Nanobody variants against Dermabacter 3-dehydroquinate dehydratase

Target, 3-dehydroquinate dehydratase from Dermabacter: MTTGVMIGEVSLGEGHRTAIIAPVLGSSVSELSDQAVQAREAPVDILEVRLDHLLGEADVPFAQAEAAIMDALRAVRASAPSHPLLATIRTASEGGTWSVTDDVYAELLSAIAKSGLAEALDVEIARHPAAISSVLEATEASGIPVVLSRHYFEATPPREAMLAMLEYMTTLAPPQRAIAKLAVMPQCPEDVLALLSASLDAKKRLERPLITIAMGHLGRVSRLAGEVFGSDASFATVGPQSAPGQLSASTLAIVLDR

Starting nanobody, numbered sequentially along the chain: QVQLVQSGGGLVQAGGSLRLSCAASVRTFSNFDLGWYRQAPGKQRELVADILPGGLPIYADSGKGRFTISRDNAKNTVYLQMNRLKPEDTAVYYCHADNPLNGGENAWGQGTQVTVSS

The two are predicted to dock like this:
């Protein structure tokens, strides 16, 4: 039996249907609140609060960044009080908007973990191991799960590399708190098959919650077929897309028979 | 546009060690995933090890325990230290570089033969 992970009251893993995660994005707290209201009315299970767009592309002093992040999380909570929140700072090195040092990244994520404002935290595993360890210690102390993530916006790694990466991700936190996330950009249909194959094999071997995504138009099948190929969540829009190829929440809900 | 030049292979007795090197020509080497793969005759290319931009190594089953991947960003070089070699390790070894934000910079090295005699 796959070890399940709880994000708030939402269970991911064996015995649970694919969760629908709606990203909320914006360069202001009011934009995030507006999207949270839209997401509250949509057939979605979890809100991902994309915090990187608040910070822009320029360096922001730490205190200003921390305050903006906490204000945003509070506003989304107020606008959608029944939905658990996945807090995500998607950095420029992984296809987001904010350039940040490993130390600042780790400090901000640790602050979020300690704040009690989010039910899960996305952690980019390509960063320096000391920074990752610092964040993981904070999330362990706070008892919240982590989405351990890697993104390839212009290519798909070989199948074995994807499988090894998913395996490694699941070792970074206790089983009850570890979710492995891998998103890749297929350049051909064979890349989609490689992603789906790695996902299915990882699901059988690891018995842990996974989120595996082939992005773009070509990879849309991966967002729909998680129940077959082992992806325990799928991202869907209620506003602008946060990654290429996302479908609307209403479309995804229909496909998943909700 | 990315050139990967490998060195360090050859013939070695079982139980011996080799270190493979792979040098890259890019300005942003520190942002790459780097890896070593191998291909034995008649078999598909398989992952041995990857190393992430932050320095975190990831080993496939074939690379665990006896092999160590490392990177030196100042020299734009990735290494594979192979210890306690077995005849089953005989293969052509390839380095691979993957820029997750620019697929045009993805590249394979030319291949280095490693032969382990019994």
């Amino acid at each position: 039996m796959t070890t399940g992970v709880m994000i708030g009251e939402v269970s991911l893993g064996e015995g649970h249907r694919t969760a629908i995660i709606a990203p909320v994005l914006g360069s202001s707290v009011s934009e995030l609140s507006d999207q949270a209201v839209q997401a509250r009315e949509a057939p979605v299970d979890i809100l991902e609060v994309r915090l990187d767009h608040l910070l822009g592309e320029a360096d922001v002093p730490f205190a200003q960044a921390e305050a903006a992040i906490m204000d945003a999380l509070r506003a989304v909570r107020a606008s959608a009080p029944s939905h658990p929140l996945l807090a995500t700072i998607r950095t420029a090195s992984e296809g987001g908007t904010w350039s940040v040092t490993d130390d600042v990244y780790a400090e901000l994520l640790s602050a979020i973990a300690k704040s009690g404002l989010a039910e899960a935290l996305d952690v980019e595993i390509a960063r320096h191991p000391a920074a990752i360890s610092s964040v993981l210690e904070a999330t362990e102390a706070s008892g919240i799960p982590v989405v351990l993530s890697r993104h390839y916006f212009e290519a798909t790694p070989p199948r074995e590399a994807m499988l090894a990466m998913l395996e490694y991700m699941t070792t970074l936190a206790p089983p009850q708190r570890a979710i492995a996330k891998l998103a890749v950009m297929p350049q051909c249909p064979e890349d989609v098959l490689a992603l789906l194959s790695a996902s299915l094999d990882a699901k059988k071997r690891l018995e842990r919650p996974l989120i595996t995504i082939a992005m773009g138009h070509l990879g849309r099948v991966s967002r729909l077929a998680g129940e077959v190929f082992g992806s325990d969540a799928s991202f869907a829009t209620v506003g602008p897309q946060s990654a290429p190829g996302q479908l609307s929440a209403s479309t995804l809900a229909i496909v998943l028979d909700r | 546009q990315v050139q990967l030049v490998q060195s360090g292979g050859g013939l070695v007795q079982a139980g011996g060690s080799l270190r493979l090197s792979c040098a890259a020509s890019v300005r942003t080497f520190s942002n790459f995933d780097l890896g070593w793969y191998r291909q034995a005759p008649g078999k598909q290319r398989e992952l041995v090890a990857d190393i992430l931009p932050g320095g975190l190594p990831i080993y496939a089953d074939s690379g665990k325990g006896r092999f160590t991947i490392s990177r030196d960003n100042a020299k734009n070089t990735v290494y594979l230290q192979m210890n306690r070699l077995k005849p089953e390790d005989t293969a052509v070894y390839y380095c691979h570089a993957d820029n997750p934000l620019n697929g045009g910079e993805n590249a394979w090295g030319q291949g280095t033969q490693v032969t382990v005699s019994s």

All structures and binding effects described here are computed predictions, not experimental measurements.

1. Asp33→Met, in the nanobody's CDR1, is predicted to diminish binding sharply. The aspartate forms a salt bridge with target Arg150 and both hydrogen-bonds to and rests against target Tyr152. With methionine, no reliable binding arrangement emerges, plausibly because these polar interactions are gone. The starting sequence remains the working design.

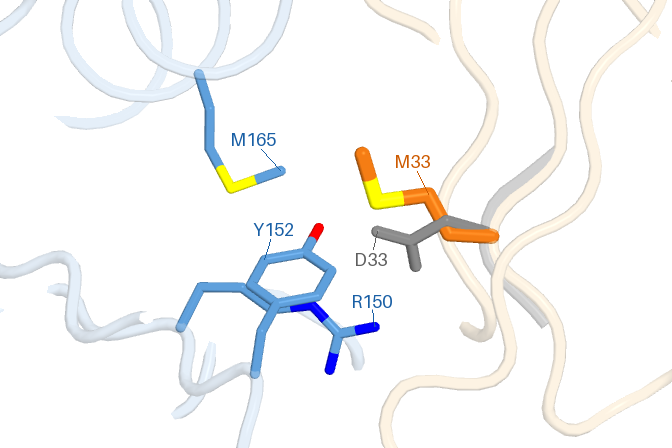
Asp33→Met superimposed on the earlier pose, with the old side chain in gray, the new one in orange, and target Arg150, Tyr152 and Met165 in blue. Here and below, any dashes link polar atoms that lie close in one sampled model; a bond that most other predictions lack is treated as absent in the text.

2. Leu52→Tyr, in CDR2, is predicted to diminish binding greatly and is dropped. Leucine lies against target Ile125 and Ala126, whereas the variant cannot be placed with confidence. A large ring tipped with a hydroxyl may fit this nonpolar patch poorly.

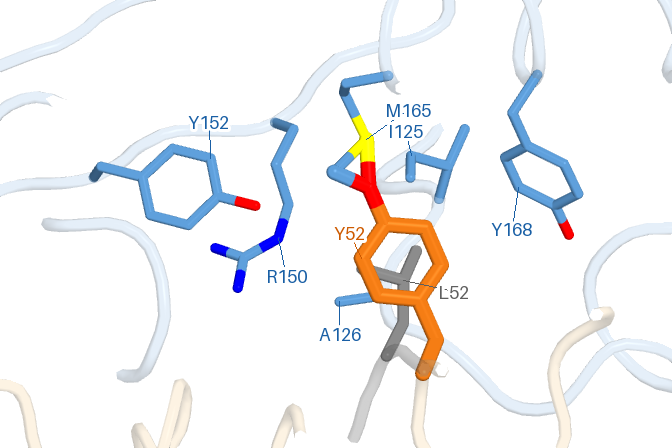
Leu52→Tyr near target Ile125, Ala126, Met165 and Tyr168.

3. Leu56→Ile/Pro57→Ala, both in CDR2, is predicted to boost binding and becomes the working design. Isoleucine keeps leucine's contacts with target Pro129 and Tyr168. Proline only grazes Tyr168, and alanine has no lasting contact. These contacts do not explain the gain, and neither mutation can be credited alone.

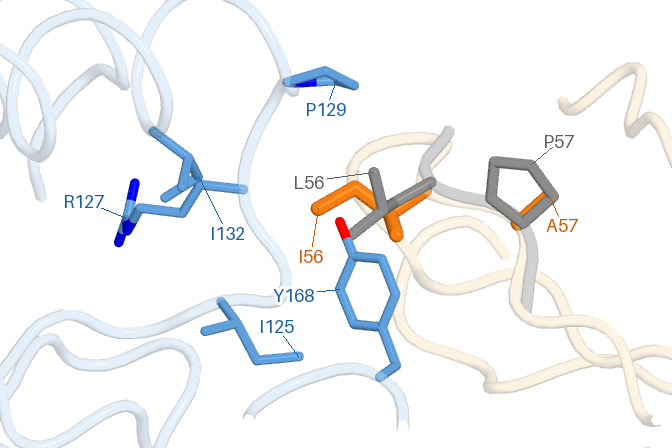
Leu56→Ile/Pro57→Ala beside target Arg127, Pro129 and Tyr168.

4. Ile56→Asn brings a large predicted boost in binding and is carried forward. Asparagine still sits against target Pro129 and Tyr168, and it adds hydrogen bonds to the backbone of target Ile125 and Arg127. Its amide probably helps by satisfying polar groups that a hydrocarbon side chain cannot.

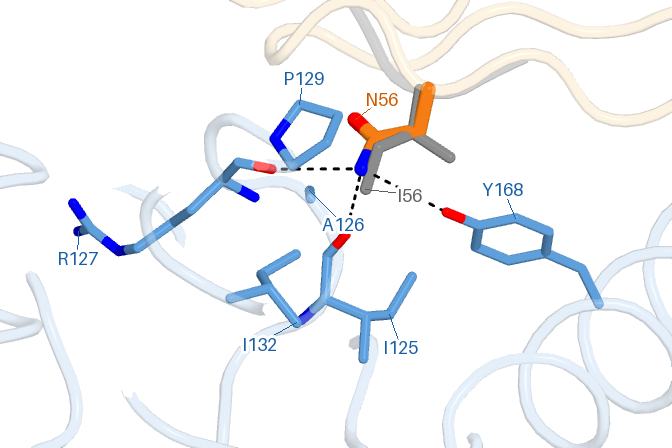
Ile56→Asn among target Ile125, Arg127, Pro129 and Tyr168.

5. With Leu52→Gln/Ile58→Glu, predicted binding is severely diminished, so the working design stands. In that design, Leu52 covers target Ile125, Ala126 and Met165, while its CDR2 neighbor Ile58 covers target Ala164, Met165 and Tyr168. The variant yields no trustworthy complex. Burying polar or charged groups on this largely hydrophobic surface is a likely cost, though the two effects cannot be separated.

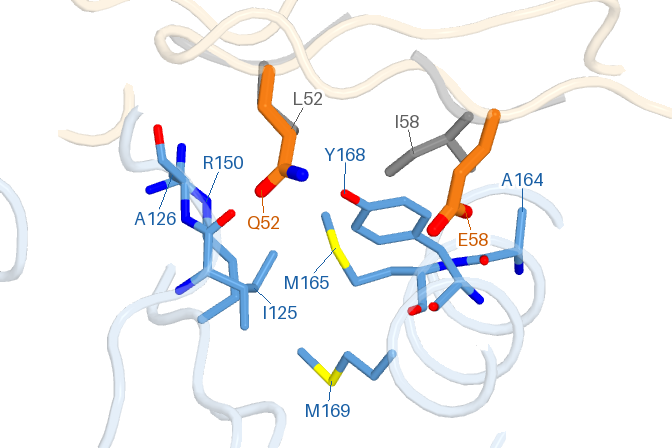
Leu52→Gln/Ile58→Glu overlaid on the earlier pose, with target Ile125, Ala126, Ala164, Met165 and Tyr168.

6. Leu52→Asp is predicted to diminish binding drastically and is discarded. Leucine's fit against target Ile125, Ala126 and Met165 gives way to an uncertain placement of the whole nanobody. A short carboxylate would presumably shed water here without gaining a suitable partner.

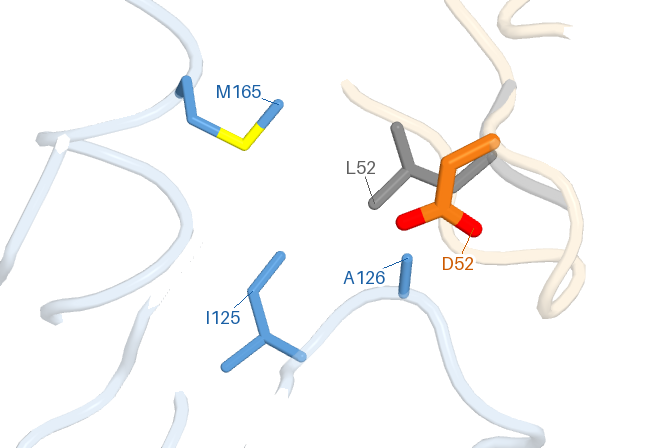
Leu52→Asp superimposed on the earlier pose beside target Ile125, Ala126 and Met165.

7. Leu101→Met, in CDR3, leaves predicted binding essentially unchanged. Leucine touches only target Ser93, while methionine also reaches Glu94, Gly95 and Phe153. Elsewhere, nanobody His96 meets target Pro158. The wider contact brings no evident benefit, and the working design keeps leucine.

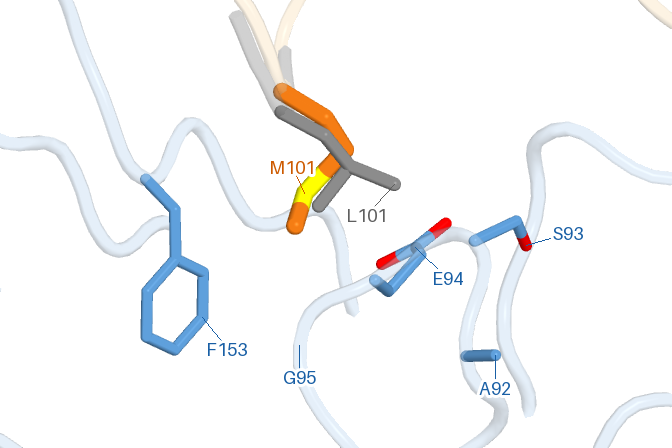
Leu101→Met with target Ser93, Glu94, Gly95 and Phe153.

8. Leu52→Ile/Gly103→His is predicted to make little difference to binding and is not adopted. Ile52 holds target Ile125 and Ala126 but loses Met165. In CDR3, glycine's backbone bonds to target Glu154; histidine engages that residue through both backbone and side chain and also touches target Gln187. Meanwhile, nanobody Asn56 loses its bond to target Arg127, and nanobody Asp98 leaves target Tyr152. The gains and losses may cancel.

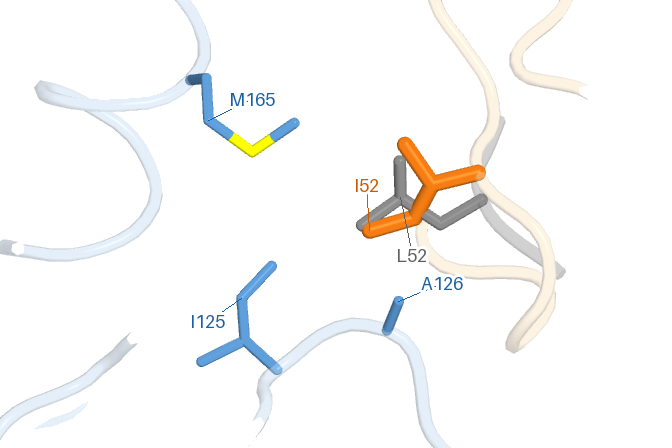
Leu52→Ile next to target Ile125, Ala126 and Met165.

9. After Asn56→Ser, predicted binding holds steady, and asparagine stays. Serine exchanges asparagine's packing and its bonds to the target backbone for a hydrogen bond to target Tyr168. Nanobody Pro53 gains contact with target Ala126, while nanobody Leu52 loses target Met165. This suggests that position 56 suits a small hydrogen-bonding residue without requiring one particular partner.

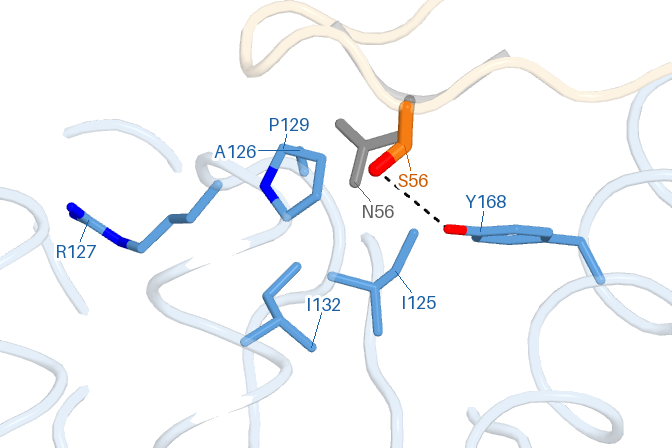
Asn56→Ser near target Ile125, Arg127, Pro129 and Tyr168.

10. Asp33→Asn is predicted to diminish binding strongly and is set aside. Asparagine still hydrogen-bonds to target Arg150 and Tyr152 and lies against the tyrosine, but the salt bridge disappears. Nanobody Gly103 also loses its bond to target Glu154, while nanobody Pro53 picks up target Ala126. Since the two side chains are so similar in shape, the negative charge appears to be what matters, consistent with the methionine result.

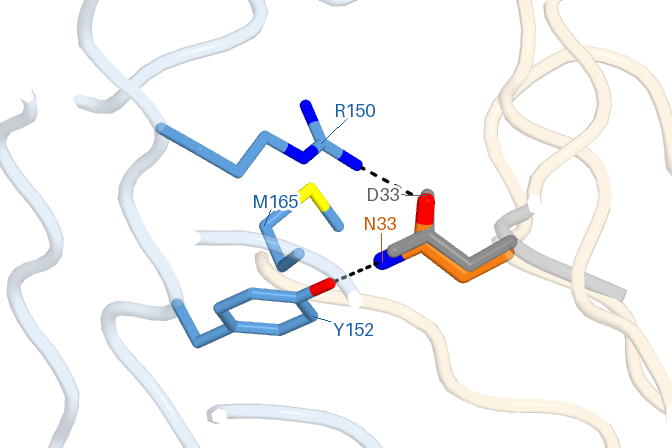
Asp33→Asn with target Arg150, Tyr152 and Met165.

11. Pro100→Ile, in CDR3, has no appreciable effect on predicted binding, so proline is retained. Isoleucine preserves the contact with target Tyr152 and the backbone pairing with Phe153. It adds packing against target Glu94 and Arg150 and a backbone bond to Glu154, although nanobody Gly103 loses its own bond there. Main-chain pairing may matter more at this position than side-chain reach.

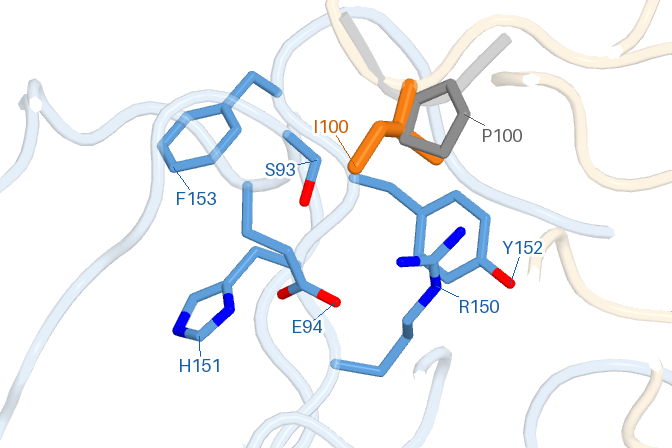
Pro100→Ile beside target Glu94, Arg150, Tyr152 and Phe153.

12. Leu101→Lys is predicted to diminish binding and is not kept. Both side chains touch target Ser93, so the contacts offer no explanation. Given that methionine is tolerated, the cost may come from bringing a positive charge to this spot.

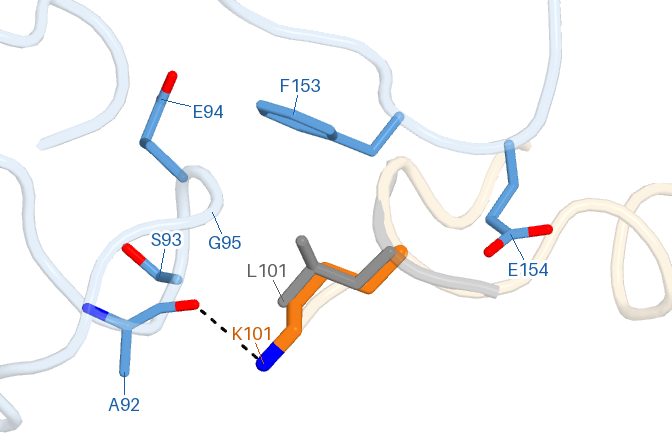
Leu101→Lys near target Ser93, Glu94, Phe153 and Glu154.

13. For Leu52→Phe/Ile58→Leu, the prediction is diminished binding, and the working design is unchanged. Phenylalanine retains target Ile125, Ala126 and Met165 and extends to Tyr168. Leu58 keeps target Ala164 and Tyr168 but loses Met165. The altered branching at 58 could loosen the fit, though this pair does not isolate it.

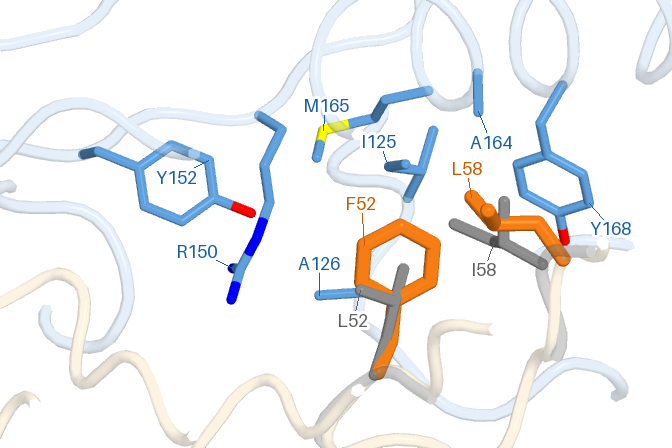
Leu52→Phe/Ile58→Leu among target Ile125, Ala126, Ala164, Met165 and Tyr168.

14. Asp98→Ile, in CDR3, is predicted to boost binding greatly and joins the working design. Aspartate leans on target Tyr152 with no salt bridge to the target, whereas isoleucine settles against target Ala155 and Pro157. Nanobody His96 and framework Trp108 both gain contact with target Pro158, while nanobody Asn56 loses its packing on target Tyr168. Replacing a charge with a hydrophobic group probably suits this proline-rich target loop.

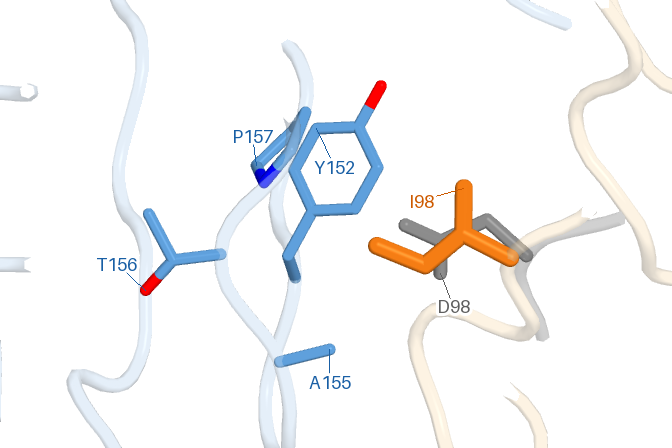
Asp98→Ile with target Tyr152, Ala155, Thr156 and Pro157.

15. Ile98→Lys diminishes predicted binding, so isoleucine stays. Lysine keeps target Pro157 but trades Ala155 for Tyr152. Nanobody Pro100 loses its backbone bond with target Glu154, while nanobody Asn56 regains target Tyr168. With both aspartate and lysine faring worse than isoleucine, the site seems to prefer a nonpolar residue to either charge.

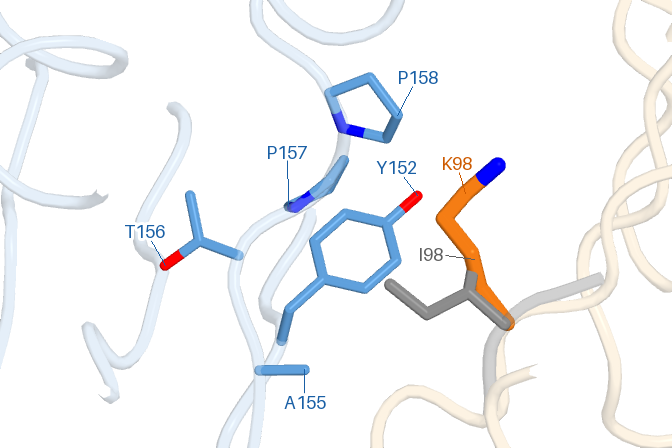
Ile98→Lys beside target Tyr152, Ala155, Pro157 and Pro158.

16. Asp50→Thr/Leu52→Phe, both in CDR2, is predicted to leave binding about level and is not carried forward. Asp50 only brushes target Ala161, and threonine makes no persistent contact. Phenylalanine adds target Ile125 and Tyr168 to leucine's Ala126 and Met165. In the framework, Tyr37 touches target Glu160 and Arg45 forms a salt bridge with it, as Leu47 loses that contact. Nanobody Asn56 swaps its bond to target Arg127 for one to Tyr168. Phenylalanine thus seems acceptable in this setting, hinting that tyrosine's difficulty at 52 lies in its hydroxyl.

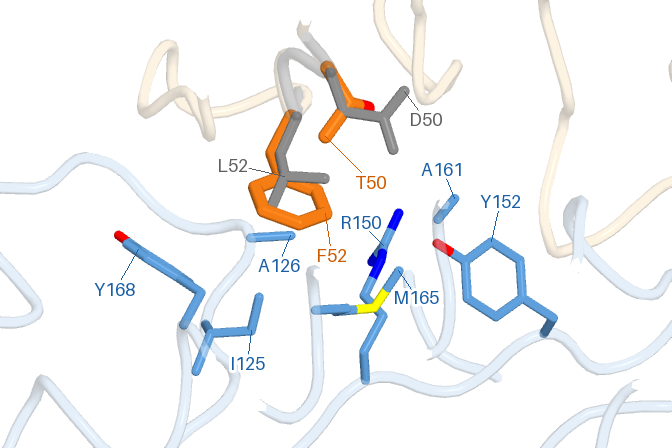
Asp50→Thr/Leu52→Phe near target Ile125, Ala126, Ala161, Met165 and Tyr168.

17. Ile58→Leu/Pro100→Val is predicted to diminish binding and is dropped. Leu58 keeps target Met165 and Tyr168 but loses Ala164. Valine reproduces proline's contact with target Tyr152 and its backbone bonds with Phe153 and Glu154. New hydrogen bonds, from nanobody Leu47 to target Glu160 and from nanobody Asn56 to target Tyr168, do not compensate. Both variants carrying Leu58 fare worse, making it the likelier cause, although it is never tested alone.

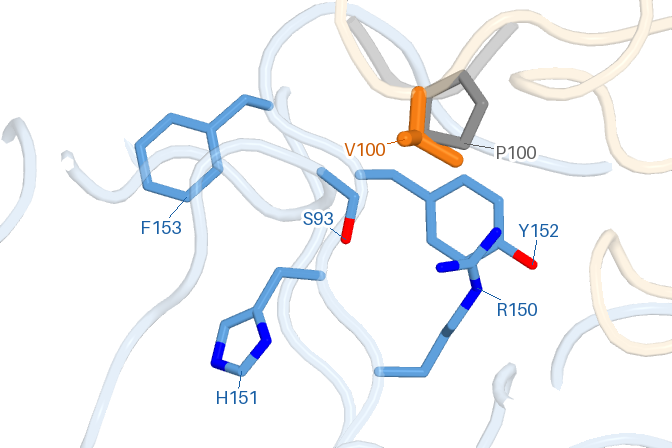
Pro100→Val with target Arg150, His151, Tyr152 and Phe153.

The best design overall is variant 14, which carries Leu56→Asn/Pro57→Ala/Asp98→Ile relative to the start. It is predicted to bind far better than the starting nanobody, and its interface is modelled with confidence.

Final sequence: QVQLVQSGGGLVQAGGSLRLSCAASVRTFSNFDLGWYRQAPGKQRELVADILPGGNAIYADSGKGRFTISRDNAKNTVYLQMNRLKPEDTAVYYCHAINPLNGGENAWGQGTQVTVSS

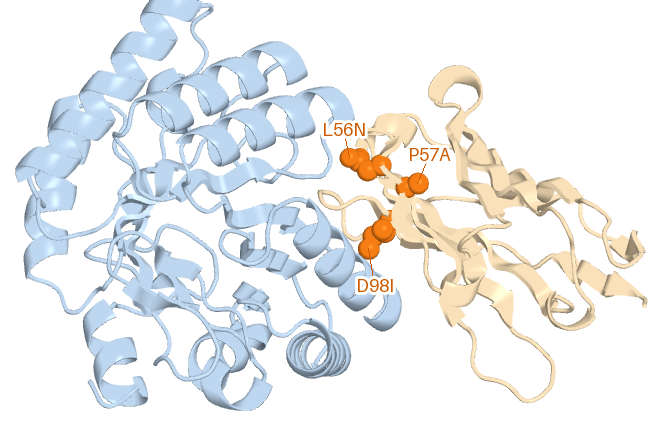
The whole final complex, with the target in pale blue, the nanobody in pale orange, and the changed side chains Asn56, Ala57 and Ile98 as orange spheres.

The predictions favor a binder that presents a negative charge at position 33 to target Arg150, with a hydrogen bond to Tyr152. In CDR2, they favor hydrophobic residues over target Ala126, Ala164, Met165 and Tyr168: isoleucine at 58 and leucine at 52, where isoleucine and phenylalanine also appear tolerable in paired mutations. Position 56 does best with a small hydrogen-bonding side chain, either asparagine or serine. In CDR3, nonpolar Ile98 suits target Ala155 and Pro157, supported by nanobody Tyr37, His96 and Trp108 on target Pro158, while the backbone at 100 pairs with target Phe153 and Glu154.

The predictions argue against neutralizing position 33, placing aspartate or tyrosine at 52, or having a charge at 98 or lysine at 101. Less directly, they disfavor leucine at 58 and the combination of Gln52 with Glu58. Extra contacts from positions 100, 101 and 103 bring no clear predicted gain, so matching the chemistry of each patch appears to count for more than touching more of the target.